The starting design is a 91-residue minibinder that sits against the β-strands and a neighboring helix of its target, a PadR N-terminal domain-containing transcription regulator from Bacillota.

Target sequence: MKVDKSLIKGNTKLLVLSIIESGNKYGYEIIKELEAKSYGTFVLKEGTLYPILHGLEKDELIKSAVYMMESNKSRKYYKITKKGRVSLYNMKKEWFEFSTKVNLIVGKESTISL

Starting binder: MLEFFKNLEKDEEFKEKLKEVKGEVKDVKEVMDKIGQKIKNGELLEIDEMTKDEVILMLALLEVQKEQYPDDKEEIEDQIESLEERYEELQ

A model of the two together, with the target as the first chain:
Amino acid sequence: MKVDKSLIKGNTKLLVLSIIESGNKYGYEIIKELEAKSYGTFVLKEGTLYPILHGLEKDELIKSAVYMMESNKSRKYYKITKKGRVSLYNMKKEWFEFSTKVNLIVGKESTISL
Amino acid sequence: MLEFFKNLEKDEEFKEKLKEVKGEVKDVKEVMDKIGQKIKNGELLEIDEMTKDEVILMLALLEVQKEQYPDDKEEIEDQIESLEERYEELQ
């Protein structure tokens, strides 16, 4: 079953920030966790993810740090800020209000099955 | 990890990249020792706490890594972008 990509695109900031709230993440981990938690529905490519992360960082909702690995390779971790937690709370609240109102009009999946 | 930084001082590609990045570091060994100690202690390099000299050194290292790890190019370029923004903040 497909979900329209425009619905995913309109909510990627909320989804990405929600994943980072649970702990410091690399970009690769964010992609994998999003796909796993959505049972394969939400698949982000790196070319889509990194502009989102840059925007979140510019808005000071996340900050980044560099971890140096023994293989002379570095990775950038992202962590949520206090401002980010407040913004995420408001984004979740707005989403739940929105989805509730939409369901009042269109109905729930369970009513369709019955 | 200290061993990595000792070899980096001798790396001709790193030296060339260091000359190409935005500024010059007055005492490369001193800055490398400071970063190396943080790495040895398991500390993250918080970008908003990095000094100008630390940013310059990391930019040079990332340019070398970009060539060594082409599959990680986008992630490495995102790191470079963040450090370039930090560099501009320190002007």
């Amino acid at each position: 079953m497909k979900v329209d990509k425009s619905l995913i695109k309109g909510n990627t900031k909320l989804l990405v920030l929600s994943i980072i709230e649970s702990g410091n993440k690399y970009g690769y981990e964010i992609i994998k966790e999003l796909e796993a938690k959505s049972y394969g529905t939400f698949v982000l490519k790196e070319g889509t993810l990194y502009p989102i992360l840059h925007g979140l960082e510019k808005d000071e909702l996340i900050k980044s740090a560099v971890y140096m690995m023994e293989s002379n390779k570095s990775r950038k971790y992202y962590k949520i800020t206090k401002k980010g937690r407040v913004s995420l709370y408001n984004m979740k609240k707005e989403w739940f209000e929105f989805s509730t109102k939409v369901n009042l009009i269109v109905g729930k999946e369970s009513t369709i099955s019955l | 990890m200290l061993e990595f930084f000792k070899n980096l001082e001798k790396d001709e590609e790193f030296k060339e990249k260091l000359k190409e990045v935005k500024g010059e570091v007055k005492d490369v060994k001193e800055v490398m020792d400071k970063i190396g100690q943080k790495i040895k202690n398991g500390e993250l390099l918080e970008i908003d706490e990095m000094t100008k000299d630390e940013v310059i050194l990391m930019l040079a290292l990332l340019e070398v890594q970009k060539e060594q790890y082409p599959d990680d190019k986008e992630e490495i370029e995102d790191q470079i972008e963040s450090l370039e923004e930090r560099y501009e903040e320190l002007q």

The binder's loop from Leu44 to Asp48 runs along a target strand, while its second and third helices surround target Met68. Its fourth helix presents a polar, largely acidic face to target Tyr50, His54 and Lys76.

Each mutant is built on the working design, the best so far, and compared with it. Residues are the binder's unless marked as the target's. Every structure here, and every gain, loss or tie, is a computational estimate rather than a measurement.

## Mutant 1: Ile39Asp and Glu75His

Problem: Ile39 rests against target Met68, while Glu75 touches target Tyr50 and hydrogen-bonds to the backbone of target Lys76. What do aspartate and histidine do here?

Solution: Computed binding hardly moves, so the working design stays. Asp39 only grazes target Met68, and His75 leans on target Arg75. Neither original side chain seems essential.

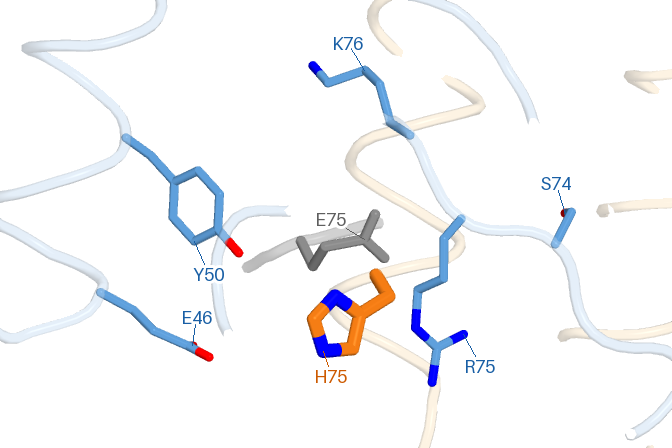
Glu75His near target Tyr50, Arg75 and Lys76, with the old side chain gray, the new one orange and target residues blue. Throughout, dashed lines are the polar contacts of just the one model drawn; some don't hold up in repeat predictions, and the text doesn't count them.

## Mutant 2: Glu75Gln and Glu85Phe

Problem: Glu75 meets target Tyr50 and Lys76, and Glu85 hydrogen-bonds to target His54. Does removing both charges matter?

Solution: The score is about level, and neither swap is kept. Gln75 retains target Tyr50 and bonds to the backbone of target Ser74, while Phe85 finds target Lys58, apparently an even trade.

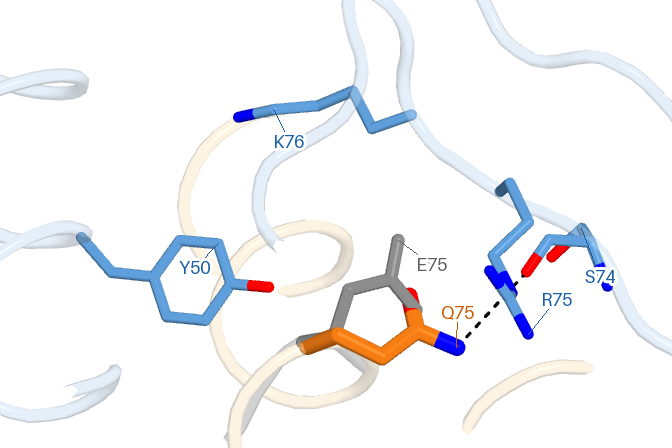
Glu75Gln beside target Tyr50, Ser74 and Lys76.

## Mutant 3: Met58Pro and Gln79Ala

Problem: Met58, in the third helix, touches target Met68. Gln79, in the fourth, hydrogen-bonds to target Ser74 and lies against target Arg75 and Lys76. How do shorter residues fare?

Solution: Computed binding goes up, making this the working design. Pro58 contacts target Val66 and Met68, and Ala79 keeps only target Lys76. Less bulk may let the helices settle against the strands, though neither swap can be credited alone.

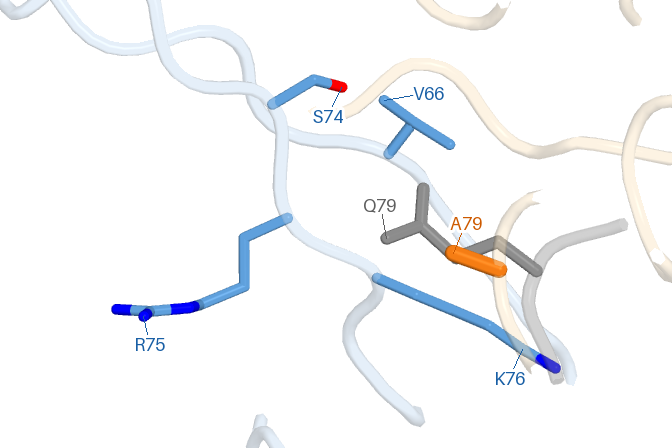
Gln79Ala with target Ser74, Arg75 and Lys76.

## Mutant 4: Phe4Tyr and Ile39Phe

Problem: Phe4, near the N-terminus, touches target Met68, Met69, Glu70 and Asn72. Ile39 shares that Met68. What comes of enlarging both?

Solution: By the score it is a tie, and the working design stands. Tyr4 keeps only target Asn72, but Phe39 and Phe5 touch target Met68, which may compensate.

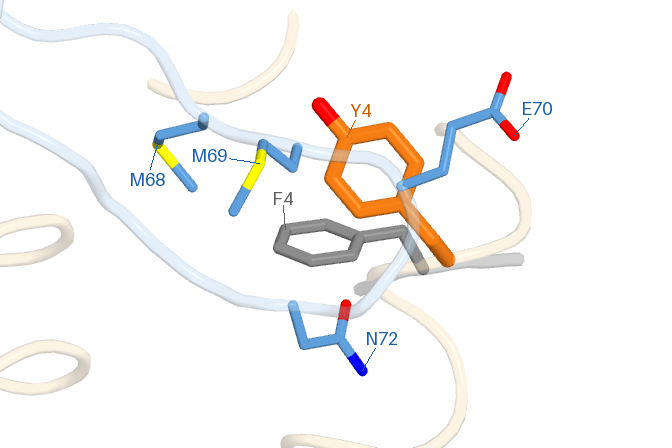
Phe4Tyr alongside target Met68, Met69, Glu70 and Asn72.

## Mutant 5: Gly42Leu and Asp48Ile

Problem: In the strand-side loop, Gly42 brushes target Tyr67 and Asp48 forms a salt bridge with target Lys63. What if both become hydrophobic?

Solution: Computed binding goes down sharply, and the binder cannot be placed reliably. Losing glycine's flexibility or the charge pair could be responsible.

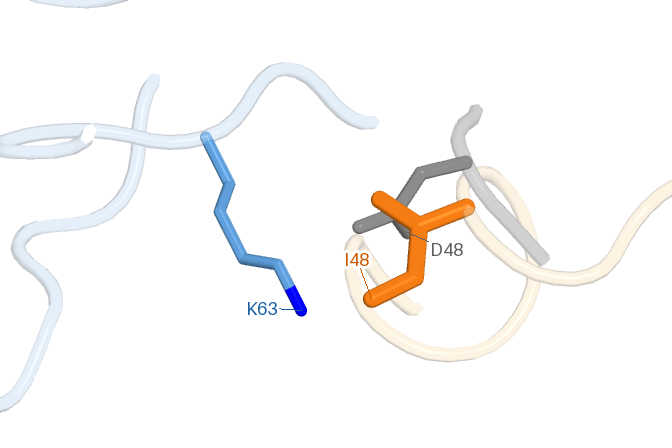
Asp48Ile near target Lys63, with the mutant laid onto the earlier design's pose.

## Mutant 6: Glu46Asp and Ala79Phe

Problem: Glu46 in the loop pairs with target Lys63 and Lys79, and Ala79 touches target Lys76. How do a shorter acid and an added ring compare?

Solution: This mutant is inferior by the score. Asp46 keeps both salt bridges. Phe79 spreads across target Val66 and Ser74 through Lys76, while Pro58 loses target Val66 and Met68. The ring may be wedging the third helix away.

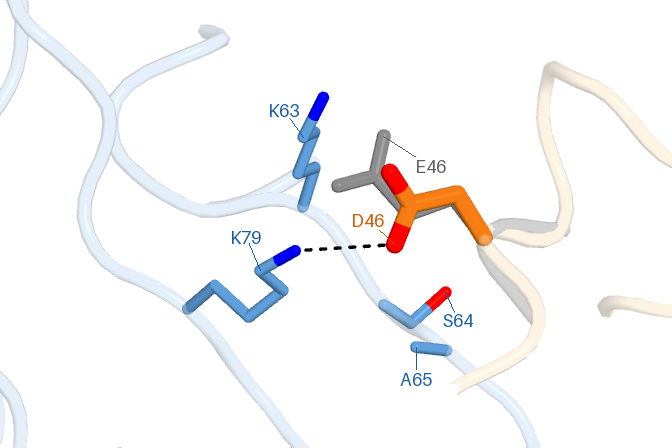
Glu46Asp with target Lys63 and Lys79.

## Mutant 7: Glu74Gln and Ser82Pro

Problem: On the fourth helix, Glu74 sits near the like charge of target Glu46, and Ser82 hydrogen-bonds to target Lys76. What follows from an amide and a proline?

Solution: Computed binding falls steeply, leaving no trustworthy pose. Proline probably distorts this stretch of helix, outweighing any relief of charge repulsion, although the swaps are not tested separately.

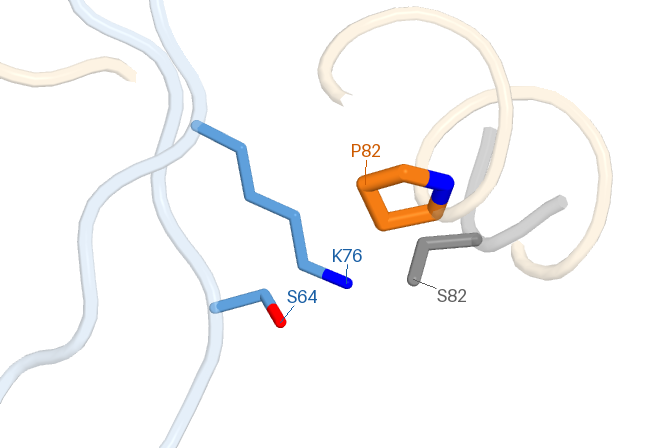
Ser82Pro beside target Ser64 and Lys76.

## Mutant 8: Leu2Ile and Glu46Asp

Problem: Leu2 has no lasting contact with the target, and Glu46 bridges target Lys63 and Lys79. How does the shorter acid do with this partner?

Solution: The mutant is superior by the score and becomes the working design. Ile2 stays off the interface and Asp46 holds both bridges, so the contacts do not explain the gain. The result does suggest that Phe79 was the trouble in mutant 6.

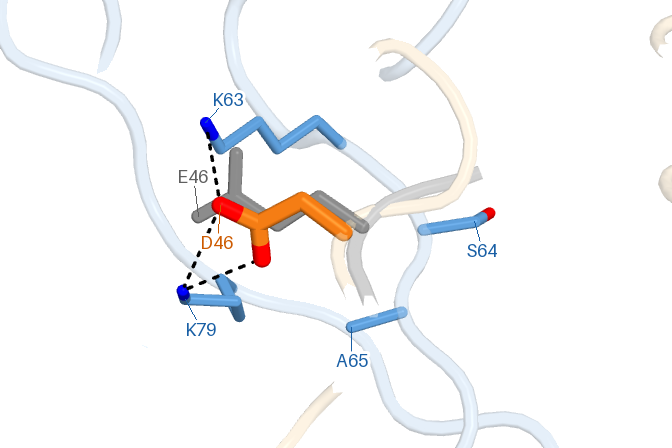
Glu46Asp among target Lys63, Ser64, Ala65 and Lys79.

## Mutant 9: Lys10Asn and Ile39Val

Problem: Lys10 makes no regular target contact, while Ile39 in the second helix touches target Met68. What does shortening both do?

Solution: Computed binding goes up, and both swaps join the working design. Asn10 remains uninvolved and Val39 keeps its contact. Elsewhere, Phe5 gains target Met68 and Asn72, and Lys6 makes a backbone hydrogen bond to the latter. Either swap may help the N-terminal segment lie against the target.

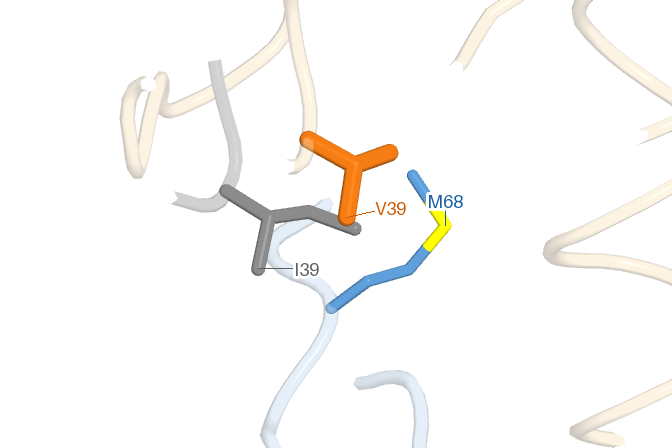
Ile39Val next to target Met68.

## Mutant 10: Leu44Pro and Leu57Val

Problem: Leu44 nestles among target Asn24, Ala65, Val66, Tyr67, Tyr77 and Lys79, and Leu57 touches target Met68. Can smaller residues fill these roles?

Solution: The result is far inferior by the score. Pro44 reaches only target Tyr77, Val57 loses contact, and Phe5, Lys6 and Leu8 let go of target Asn72. Lost hydrophobic packing is a likely cause.

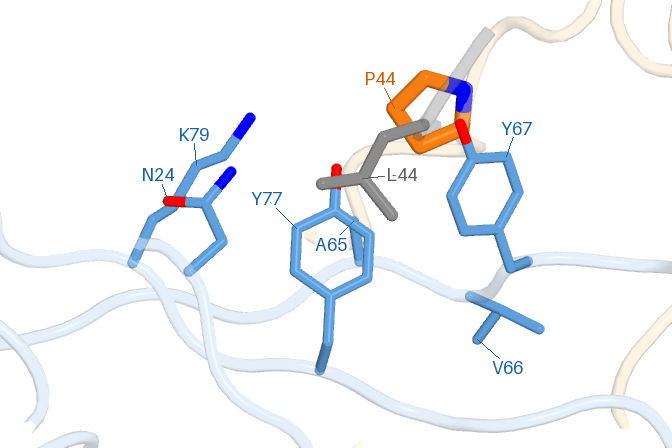
Leu44Pro amid target Asn24, Ala65, Tyr67 and Tyr77.

## Mutant 11: Leu44Pro and Ile47His

Problem: Leu44 covers the patch around target Tyr67. Ile47 touches target Ala65 and pairs backbones with target Ser64. What happens when both loop residues change?

Solution: Computed binding drops a long way, with no dependable pose to inspect. Proline at 44 is a suspect again, and histidine may further disturb the loop's fit.

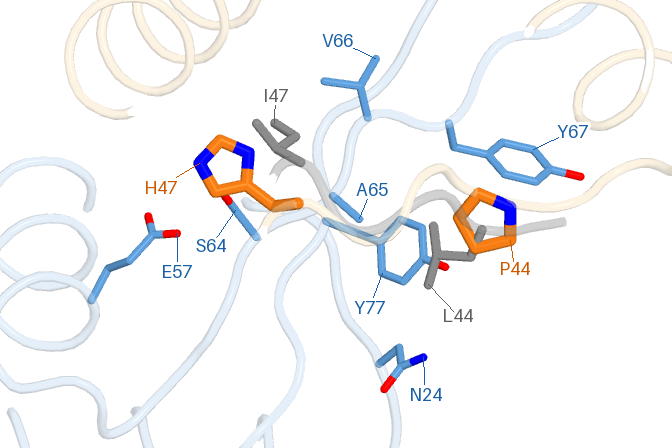
Leu44Pro and Ile47His with target Ser64, Ala65, Tyr67 and Tyr77.

## Mutant 12: Ile47Asn and Ser82Phe

Problem: Ile47 lies along target Ser64 and Ala65, while Ser82 bonds to target Lys76. What if the hydrophobic bulk moves from loop to helix?

Solution: By the score, this is greatly inferior. The binder shifts, Asn47 loses its contacts, and Phe82 covers target Ser64, Ala65, Val66 and Lys76. The ring may compete with the loop for the same strand.

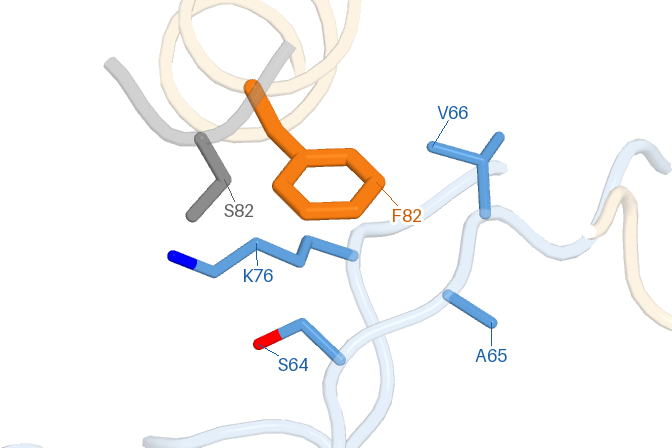
Ser82Phe with target Ser64, Ala65, Val66 and Lys76.

## Mutant 13: Leu45Trp and Gln65Gly

Problem: Leu45 pairs backbones with target Val66. Gln65, in the third helix, touches target Lys73 and hydrogen-bonds to the backbone of target Ser74. What does growing one and shrinking the other do?

Solution: Computed binding goes down. Trp45 keeps the pairing and adds target Met68, but Gly65 makes no lasting contact, and Phe5 and Lys6 disengage. Those losses plausibly outweigh the ring's contribution.

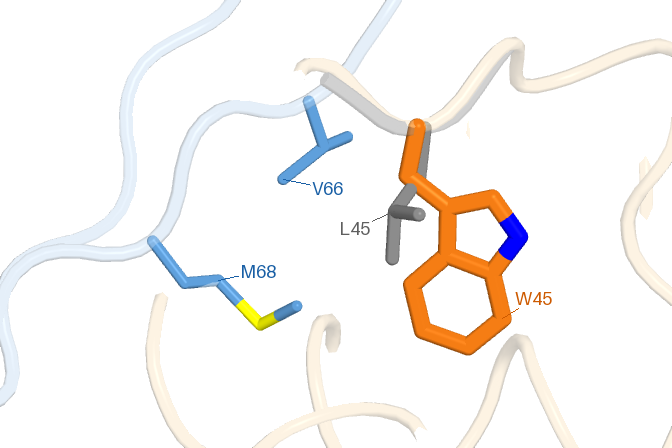
Leu45Trp near target Val66 and Met68.

## Mutant 14: Val39Asn and Ser82Gly

Problem: Val39 touches target Met68, and Ser82 hydrogen-bonds to target Lys76. How do asparagine and glycine compare?

Solution: Computed binding is essentially unchanged, so neither is adopted. Asn39 meets target Tyr67 and bonds to the backbone of target Met68, while Gly82 only skims target Lys76. The serine's hydrogen bond appears dispensable, or at least replaceable.

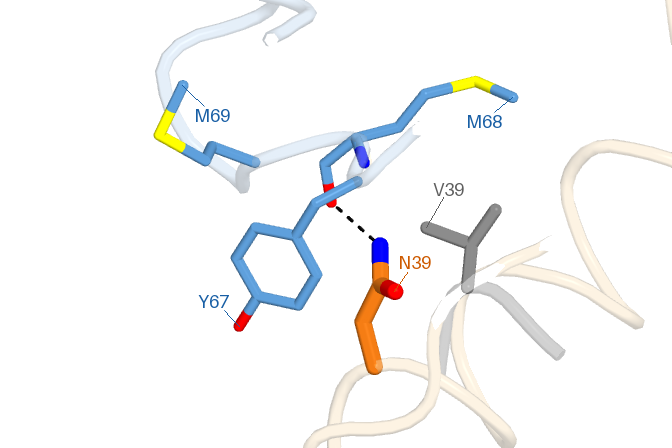
Val39Asn by target Tyr67, Met68 and Met69, with the old binder laid onto the new pose.

## Mutant 15: Leu45Arg and Ile47Val

Problem: Leu45 and Ile47 pair their backbones with target Val66 and Ser64, respectively. How much do their side chains matter?

Solution: The mutant is much inferior by the score. Both positions keep their contacts, which therefore do not explain the drop. Elsewhere, Met50 loses target Val66, and Phe5 and Lys6 lose target Asn72, perhaps reflecting a subtly altered fit.

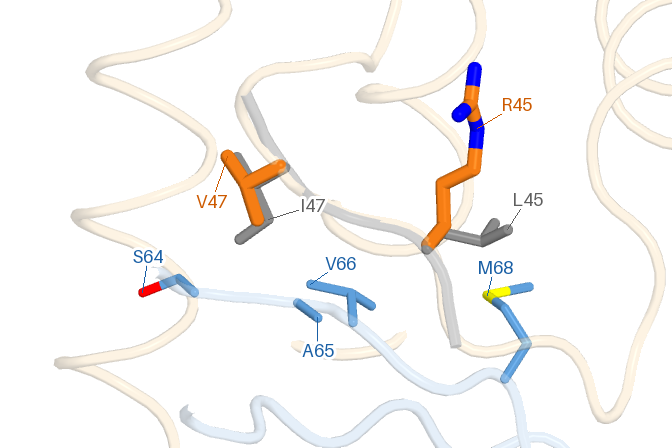
Leu45Arg and Ile47Val along target Ser64, Ala65, Val66 and Met68.

## Mutant 16: Lys6Ser and Glu75Trp

Problem: Lys6 makes a backbone hydrogen bond to target Asn72, and Glu75 now forms a salt bridge with target Arg75. What do serine and tryptophan bring?

Solution: Computed binding declines. Trp75 reaches target Gly27, Glu46 and Tyr50, hydrogen-bonding to that glutamate, but the salt bridge is gone and Ser6 and Phe5 are out of contact. The new packing seems not to repay these losses.

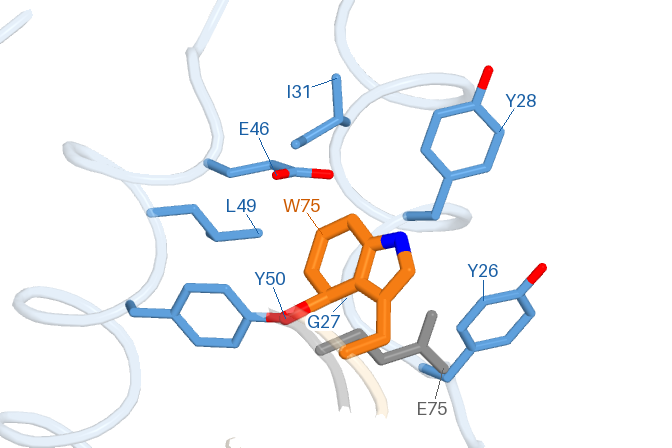
Glu75Trp among target Gly27, Glu46 and Tyr50.

## What this target wants

The best design is mutant 9, far superior to the start by the score and with a confidently predicted interface. It carries Leu2Ile, Lys10Asn, Ile39Val, Glu46Asp, Met58Pro and Gln79Ala.

Final binder: MIEFFKNLENDEEFKEKLKEVKGEVKDVKEVMDKIGQKVKNGELLDIDEMTKDEVILPLALLEVQKEQYPDDKEEIEDAIESLEERYEELQ

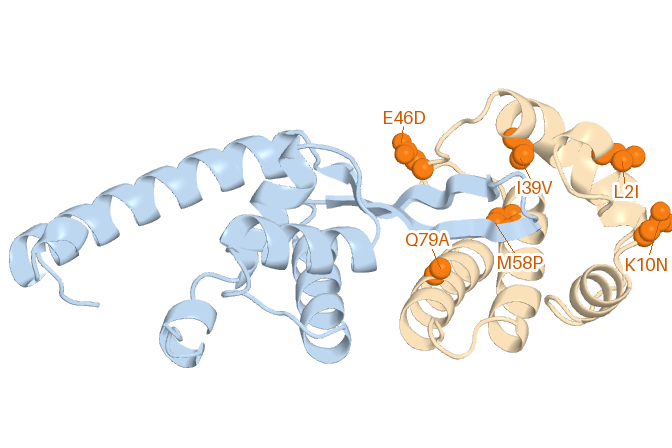
The final complex, with the target pale blue, the binder pale orange and side chains that differ from the start as orange spheres.

The predictions favor a loop that pairs backbones with target Ser64 and Val66, keeps hydrophobic Leu44, Leu45 and Ile47, and offers an acid at 46 to target Lys63 and Lys79. They also favor a nonpolar cradle for target Met68, made of Phe4, Phe5, Val39, Leu57, Pro58 and Leu61, though position 39 tolerates polar residues too. Polar contacts complete the interface: Lys6 with target Asn72, Gln65 with target Ser74, and the acids Glu75 and Asp78 with target Arg75 and Lys76.

Small residues are preferred at 79 and 82. The predictions argue against phenylalanine at either, proline at 44 or 82, and extra contacts that come at the expense of the N-terminal hold on target Asn72. Because the swaps come in pairs, each single-position lesson remains an inference.